User: The target is an RNA 2',3'-cyclic phosphodiesterase from an Actinomycetes bacterium, and the binder is a nanobody. How does the starting design sit on it?

Target: MGGDIARLFVALALPAAVKEELARAIEVLGSRVAGARWVPKENLHLTLAFLGRVEDDRVADVSGAVAAAVEGHVEFTVRLGSLGAFPSAKRARVVWLGLDDPTRGLAGVADSVGEAREKLGFPREARAFTPHLTLARVKTPAPVSLDATVRPIAFPVQRIGLFESRLGRPHAVYNELATFPFRRGS

Starting nanobody: DVQLQESGGGSVQAGGSLTLSCTASGLNFDFYDHGWYRQAPGKERELIATILDDGDTNYKDSVQGRFIITRDNTGDNTKSTVTLQMNRLKPEDTAVYYCNTLSFPNLRDTWGQGTRVTVSS

In silico complex, binder last:
Amino acid sequence: MGGDIARLFVALALPAAVKEELARAIEVLGSRVAGARWVPKENLHLTLAFLGRVEDDRVADVSGAVAAAVEGHVEFTVRLGSLGAFPSAKRARVVWLGLDDPTRGLAGVADSVGEAREKLGFPREARAFTPHLTLARVKTPAPVSLDATVRPIAFPVQRIGLFESRLGRPHAVYNELATFPFRRGS
Amino acid sequence: DVQLQESGGGSVQAGGSLTLSCTASGLNFDFYDHGWYRQAPGKERELIATILDDGDTNYKDSVQGRFIITRDNTGDNTKSTVTLQMNRLKPEDTAVYYCNTLSFPNLRDTWGQGTRVTVSS
């Protein structure tokens, strides 16, 4: 009865050039905030949906539903946006980077994956989708300067992945279990 | 909609203990950071304990060493709970206690009714 359980999420992996720019920004920001847990370069991603705990024997069904959900989606381009902090720069607990998505392609994919989540019986997400890249968590709320420059790199969104999160120290380890390509544009 | 349900409050003498529980529907509980807050009469709601999605914890100085936040992540997504074990309670711990997620960026604040804790001398 207590079989193996995976912690799954659906996400966009980032191109190497984007990860390098984010790592540079993290290095600049990191000199300004003691006590932050910065996301390692290899873990930088854009989350589309959390699935949570999934029994191993359901992983194939989840993968099939995600594949079906993205069928018909076409590649699009997004751009790195502005830095932000939650709940505020004065009392930051999360530091993040926004994304500009003029075609609303990320929102469309998130909607499709969200429908698949509901059909699979996962809890409904209450929040609206807002694309963002988490850069750091801060255990004790602290002020942060958001003055760092992040180059507004544009990059293609060509696929998404199903990821497993394994808890560990100093950081979680993410394993990509499956990849779901979009159709090419004209 | 997110539905947060706090329970476990009550009246206790100073030095006593209580365990508060938080359950949520409409959230993927495993992937969020969670916090316990409290609001004493006439005061603003304050964050007193935090547990991150990886289990790391943080406490406000006034409760450090007395309160323990834990997460039970056994079973499927709908059975996760977050608890606050409160030990060596003091009259100044009297408040309504709330749980919430520390989600970002567009999560609208959703607060339950809370659970009242009264600590008498």

Model: Every structure and outcome here is a computed prediction, not a measurement. Numbering is sequential along each chain, with no antibody scheme.

In CDR1, F31 nestles among the target's R7, L8, F9, F50 and G52. The binder's aspartates form salt bridges with basic target residues: D30 with R53, D33 and D53 with R137, D54 with R37, and D56 with R37 and K139. In CDR3, F104 lies against the target's F86, W96 and H132. This design is the first template, the best so far against which each mutant is compared.

User: What does S103I do in CDR3?

Model: Predicted binding is essentially unchanged. Serine only grazes the target's F86, while isoleucine leans on its R127. The new contact brings no net benefit, and the template stays.

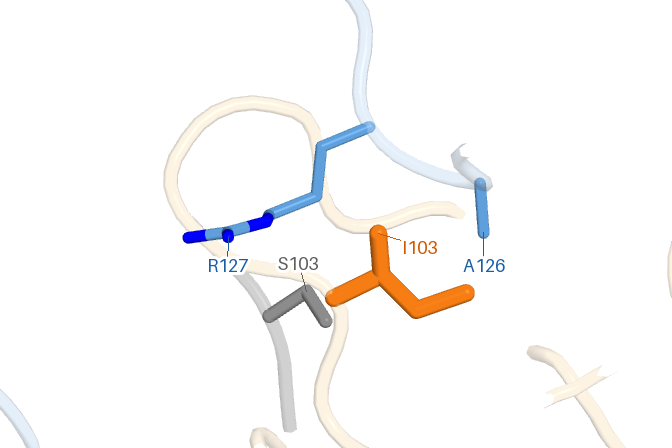
S103I near the target's A126 and R127, with the old side chain gray, the new one orange and target residues blue. Only one of the repeated predictions is pictured each time, with dashes for its possible hydrogen bonds; the description keeps to bonds found in a majority of the models.

User: And D30Y in CDR1?

Model: It underperforms in silico and is dropped. Aspartate pairs with the target's R53 and hydrogen-bonds to R7 through its backbone. With tyrosine, no reliable pose emerges, so a poor fit for the bulky ring is only a guess.

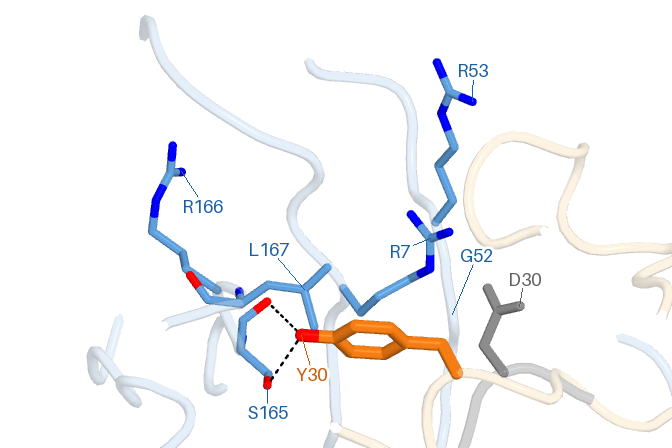
D30Y with the target's R7, G52 and R53.

User: How about D109F in CDR3?

Model: Predicted affinity is much higher. Aspartate has no stable partner, whereas phenylalanine rests against the target's F86 and P87, and the binder's L102 also reaches F86. An aromatic ring probably suits this nonpolar patch far better than a charge. This mutant becomes the template.

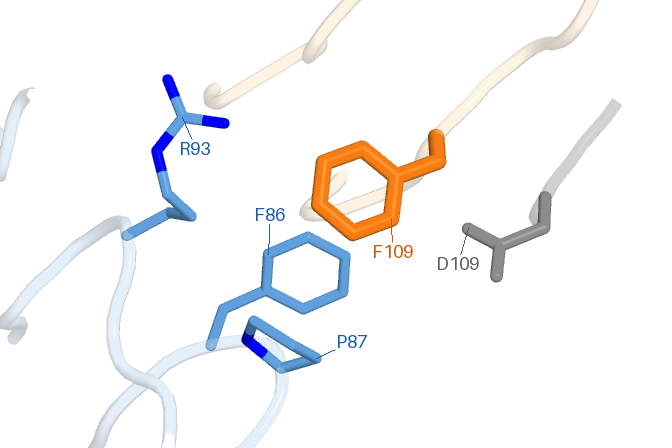
D109F by the target's F86, P87 and R93, with the old binder overlaid on the new pose.

User: What happens with D30P?

Model: The predicted effect is neutral, so the template stands. Proline still touches the target's R53 but gives up the salt bridge and hydrogen bonds, while the binder's F29 gains contact with the target's F50. That salt bridge appears dispensable.

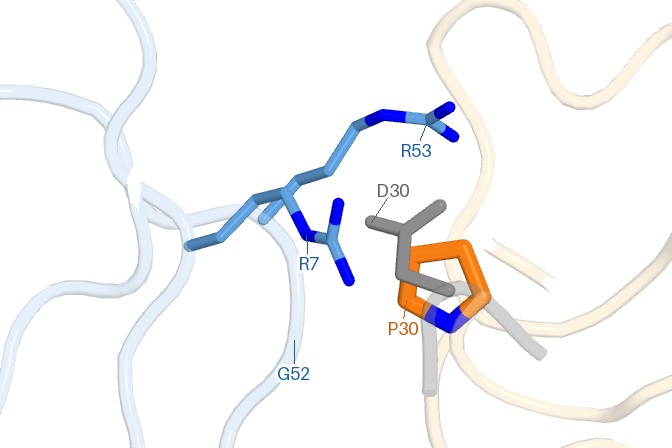
D30P beside the target's R7, G52 and R53.

User: What about N58A in CDR2 with F104L in CDR3?

Model: The pair is superior by the score and is carried forward. Alanine stays against the target's K139 but loses a hydrogen bond to T140. In this template, F104 meets the target's F50, V94 and R137; leucine keeps the last two and a backbone hydrogen bond to H132. The binder's Y37 and L47 also engage the target's R93. The smaller residues may let the binder settle better, but neither can take sole credit.

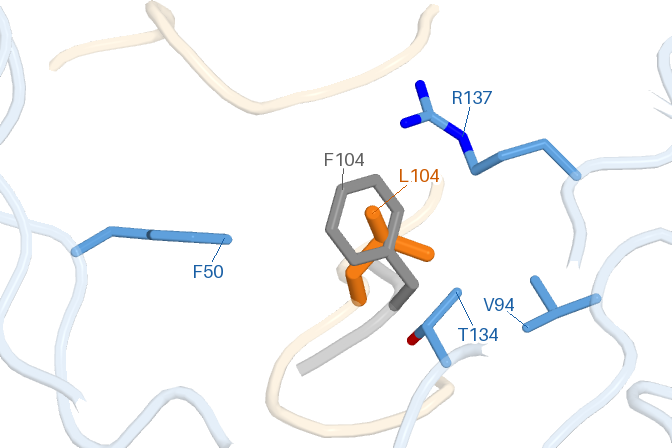
F104L among the target's F50, V94, T134 and R137.

User: How does G26P in CDR1 fare with L107F in CDR3?

Model: Predicted binding is weaker, and both are discarded. Proline makes fuller contact with the target's P123 than glycine does. L107 sits among the target's F86, V94, W96 and H132, and phenylalanine loses V94. The ring may fit less well, though proline could also strain its loop.

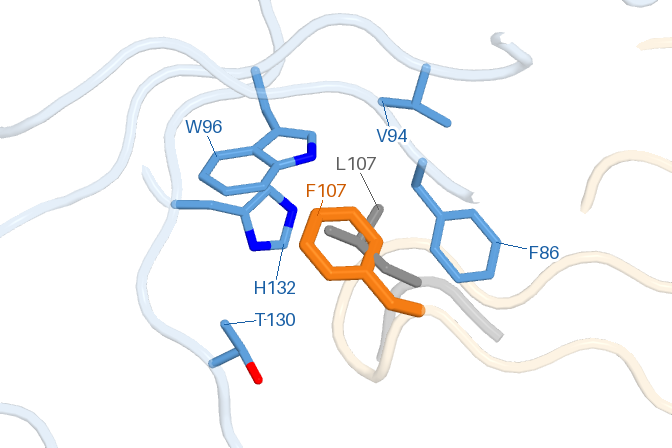
L107F with the target's F86, V94, W96 and H132.

User: And F31N in CDR1 with D54N in CDR2?

Model: Predicted affinity is lower, so the template is retained. F31's broad contact with the target, from R7 through F9 to F50, G52 and S165, shrinks to a brush with F50. N54 loses the salt bridge to the target's R37, although the binder's D53 picks one up. Losing either the ring or the charge could explain the decline.

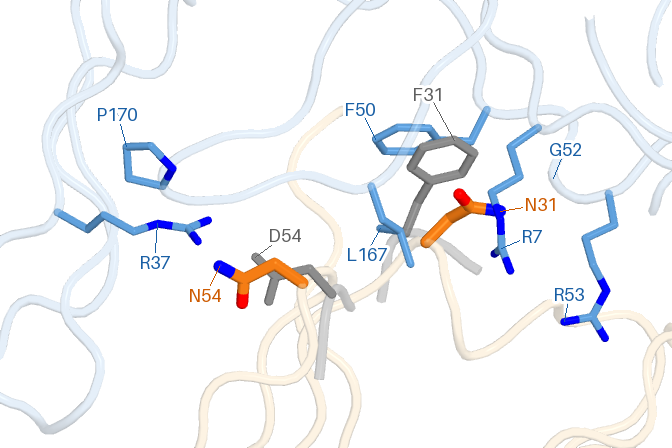
F31N and D54N near the target's R7, R37, F50 and G52.

User: What comes of D56N in CDR2 with L104N?

Model: This mutant is far inferior by the score and is rejected. In the template, D56 bridges the target's R37 and K139, and L104 covers V94 and R137. The mutant has no dependable pose to inspect, but removing a charge and making a nonpolar contact polar could both be costly.

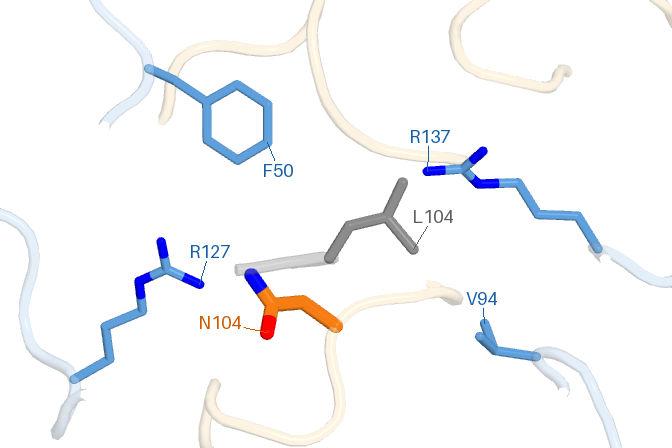
L104N with the target's F50, V94 and R137.

User: What about L27G in CDR1 with N106D in CDR3?

Model: They perform on a par with the template in silico and are not adopted. Glycine gives up a faint contact with the target's P123. N106 skims the target's A126 and A128, while aspartate meets R127 but lies near the like-charged E125, so gain and penalty may cancel.

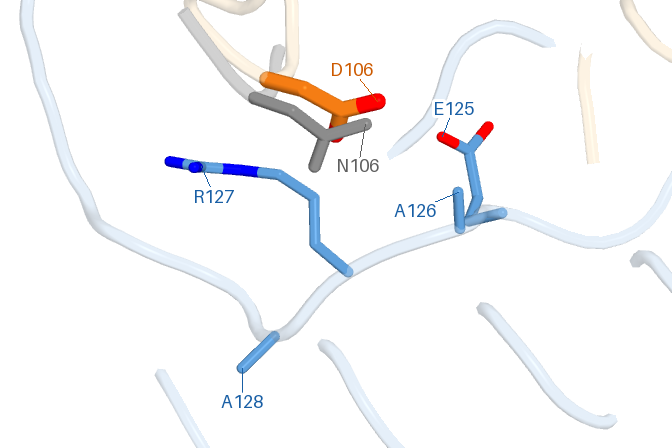
N106D beside the target's E125, A126, R127 and A128.

User: Does L52A in CDR2 change anything?

Model: Predicted affinity stays about level, and the template holds. Leucine lies against the target's K139, while alanine has no lasting contact, suggesting that this leucine contributes little.

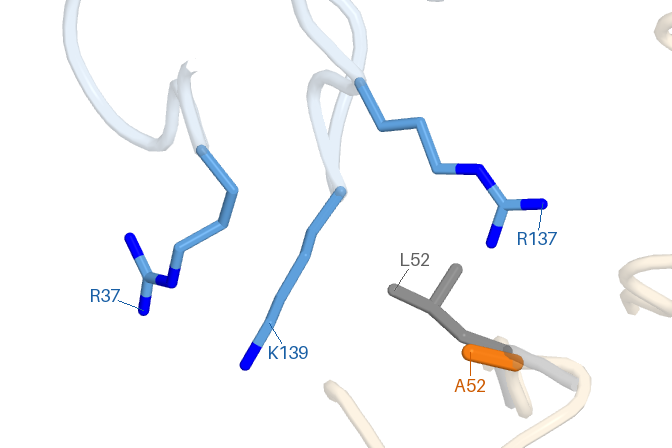
L52A near the target's R37, R137 and K139.

User: And A58D with R108S in CDR3?

Model: The score shows no real difference, so neither is kept. Aspartate stays against the target's K139 and restores the hydrogen bond to T140, without evident benefit. At binder position 108, arginine and serine both merely skirt the target around F86.

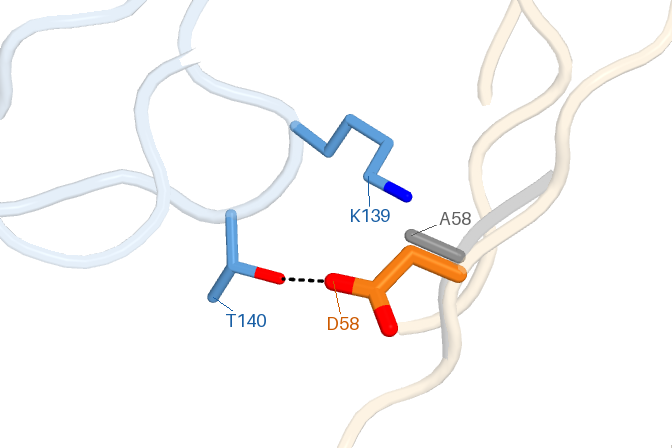
A58D with the target's K139 and T140.

User: What does G26L do alongside L102N in CDR3?

Model: The predicted effect is strongly negative, and the template remains. Leucine, like glycine, hardly reaches the target's P123. L102 lies against the target's F86 and R93, but asparagine keeps only F86. A polar amide probably suits that surface poorly, though G26L may also disturb CDR1.

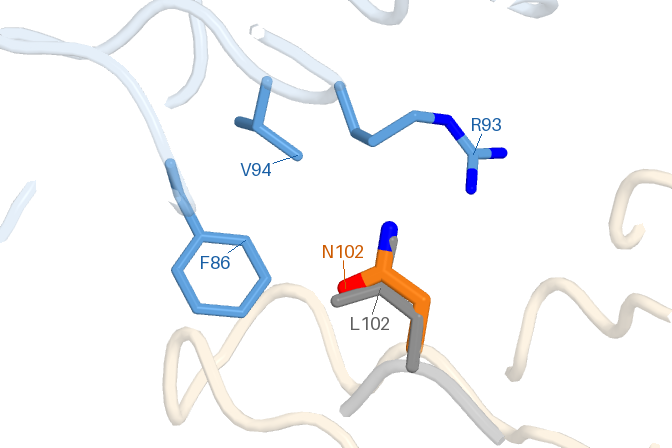
L102N by the target's F86, R93 and V94.

User: How about L104Q with L107S?

Model: Predicted binding is much weaker, so both are set aside. Glutamine keeps the target's R137 but loses V94 and the backbone hydrogen bond to H132. Serine keeps F86 but loses V94, W96 and H132. Together they likely leave this largely hydrophobic surface poorly covered.

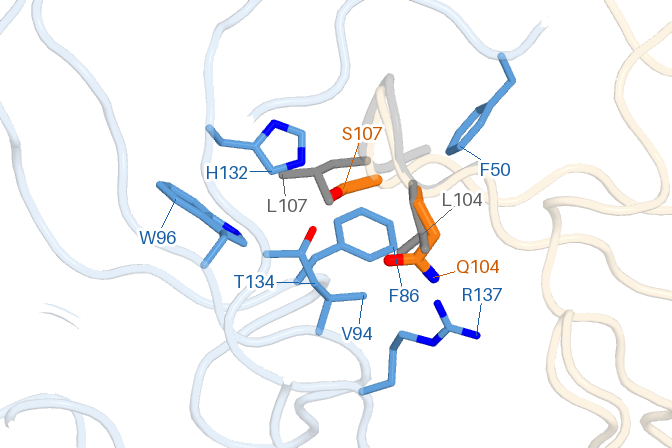
L104Q and L107S with the target's F86, V94, W96, H132 and R137.

User: And D30G with L107F?

Model: The combination underperforms in silico and is not kept. Glycine loses the target's G52 and R53, only brushing R7. Phenylalanine retains leucine's partners this time, but the binder's L104 loses the target's V94. Both mutants containing L107F fall behind, hinting at crowding, though neither isolates it.

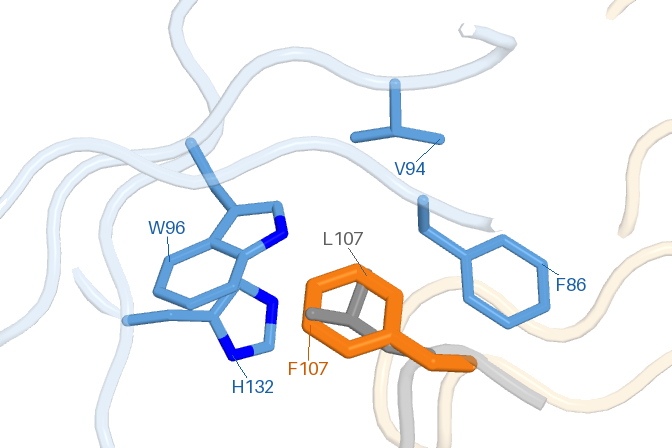
L107F among the target's F86, V94, W96 and H132.

User: What about D33G in CDR1 with N106D?

Model: Predicted affinity is far lower, and the template is unchanged. Glycine loses the salt bridge to the target's R137, and the pose shifts: D106 makes a backbone hydrogen bond to the target's T130, and the binder's F31 leaves the target's R7. Since N106D is tolerated alongside L27G, D33G is the likelier cause.

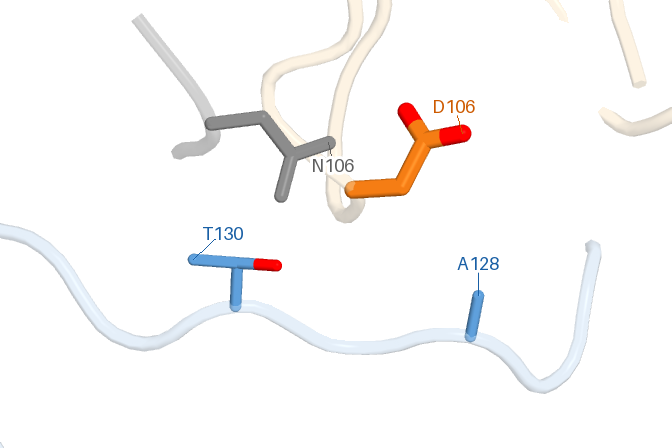
N106D near the target's A128 and T130, with the old binder overlaid on the new pose.

User: How does N28T in CDR1 do with P105L in CDR3?

Model: This mutant outperforms the template in silico and replaces it. N28 touches the target's G52, whereas threonine meets F122 and P123. P105 contacts the target's F50, and leucine extends that to T47 and L48. Both plausibly add nonpolar contact, but their shares cannot be separated.

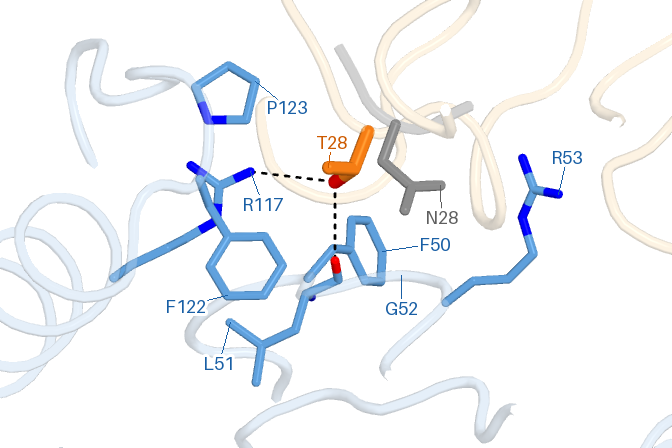
N28T with the target's G52, F122 and P123.

User: Which design is best overall?

Model: That last mutant, which carries N28T, N58A, F104L, P105L and D109F. Its predicted binding is much stronger than the starting design's, and its interface is modelled with confidence.

Final nanobody: DVQLQESGGGSVQAGGSLTLSCTASGLTFDFYDHGWYRQAPGKERELIATILDDGDTAYKDSVQGRFIITRDNTGDNTKSTVTLQMNRLKPEDTAVYYCNTLSLLNLRFTWGQGTRVTVSS

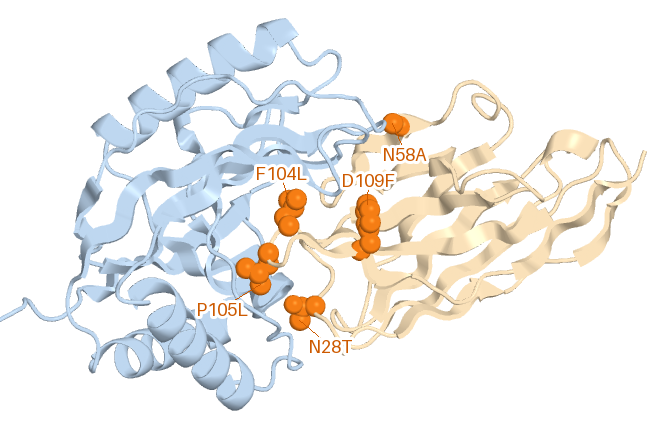
The final complex, with the target pale blue, the binder pale orange and side chains that differ from the start as orange spheres.

User: So what does this target want from a binder?

Model: The predictions favor a hydrophobic CDR3 over the target's F86, P87, V94 and W96. The clearest evidence is for phenylalanine at binder position 109. Leucines at 102, 104 and 107 complete that cover, while L105 and T28 together reach further nonpolar surface, near the target's F50 and F122 respectively.

They also favor keeping the binder's F31 ring against the target's F9 and F50, and its D33, D54 and D56 opposite the target's R137, R37 and K139. These inferences rest on paired mutations, so individual contributions are uncertain. Binder positions 52, 58, 103 and 108 look more forgiving.

The changes to avoid, by these predictions, are polar residues in place of the CDR3 leucines, loss of F31 or those aspartates, tyrosine at binder position 30 and probably phenylalanine at 107.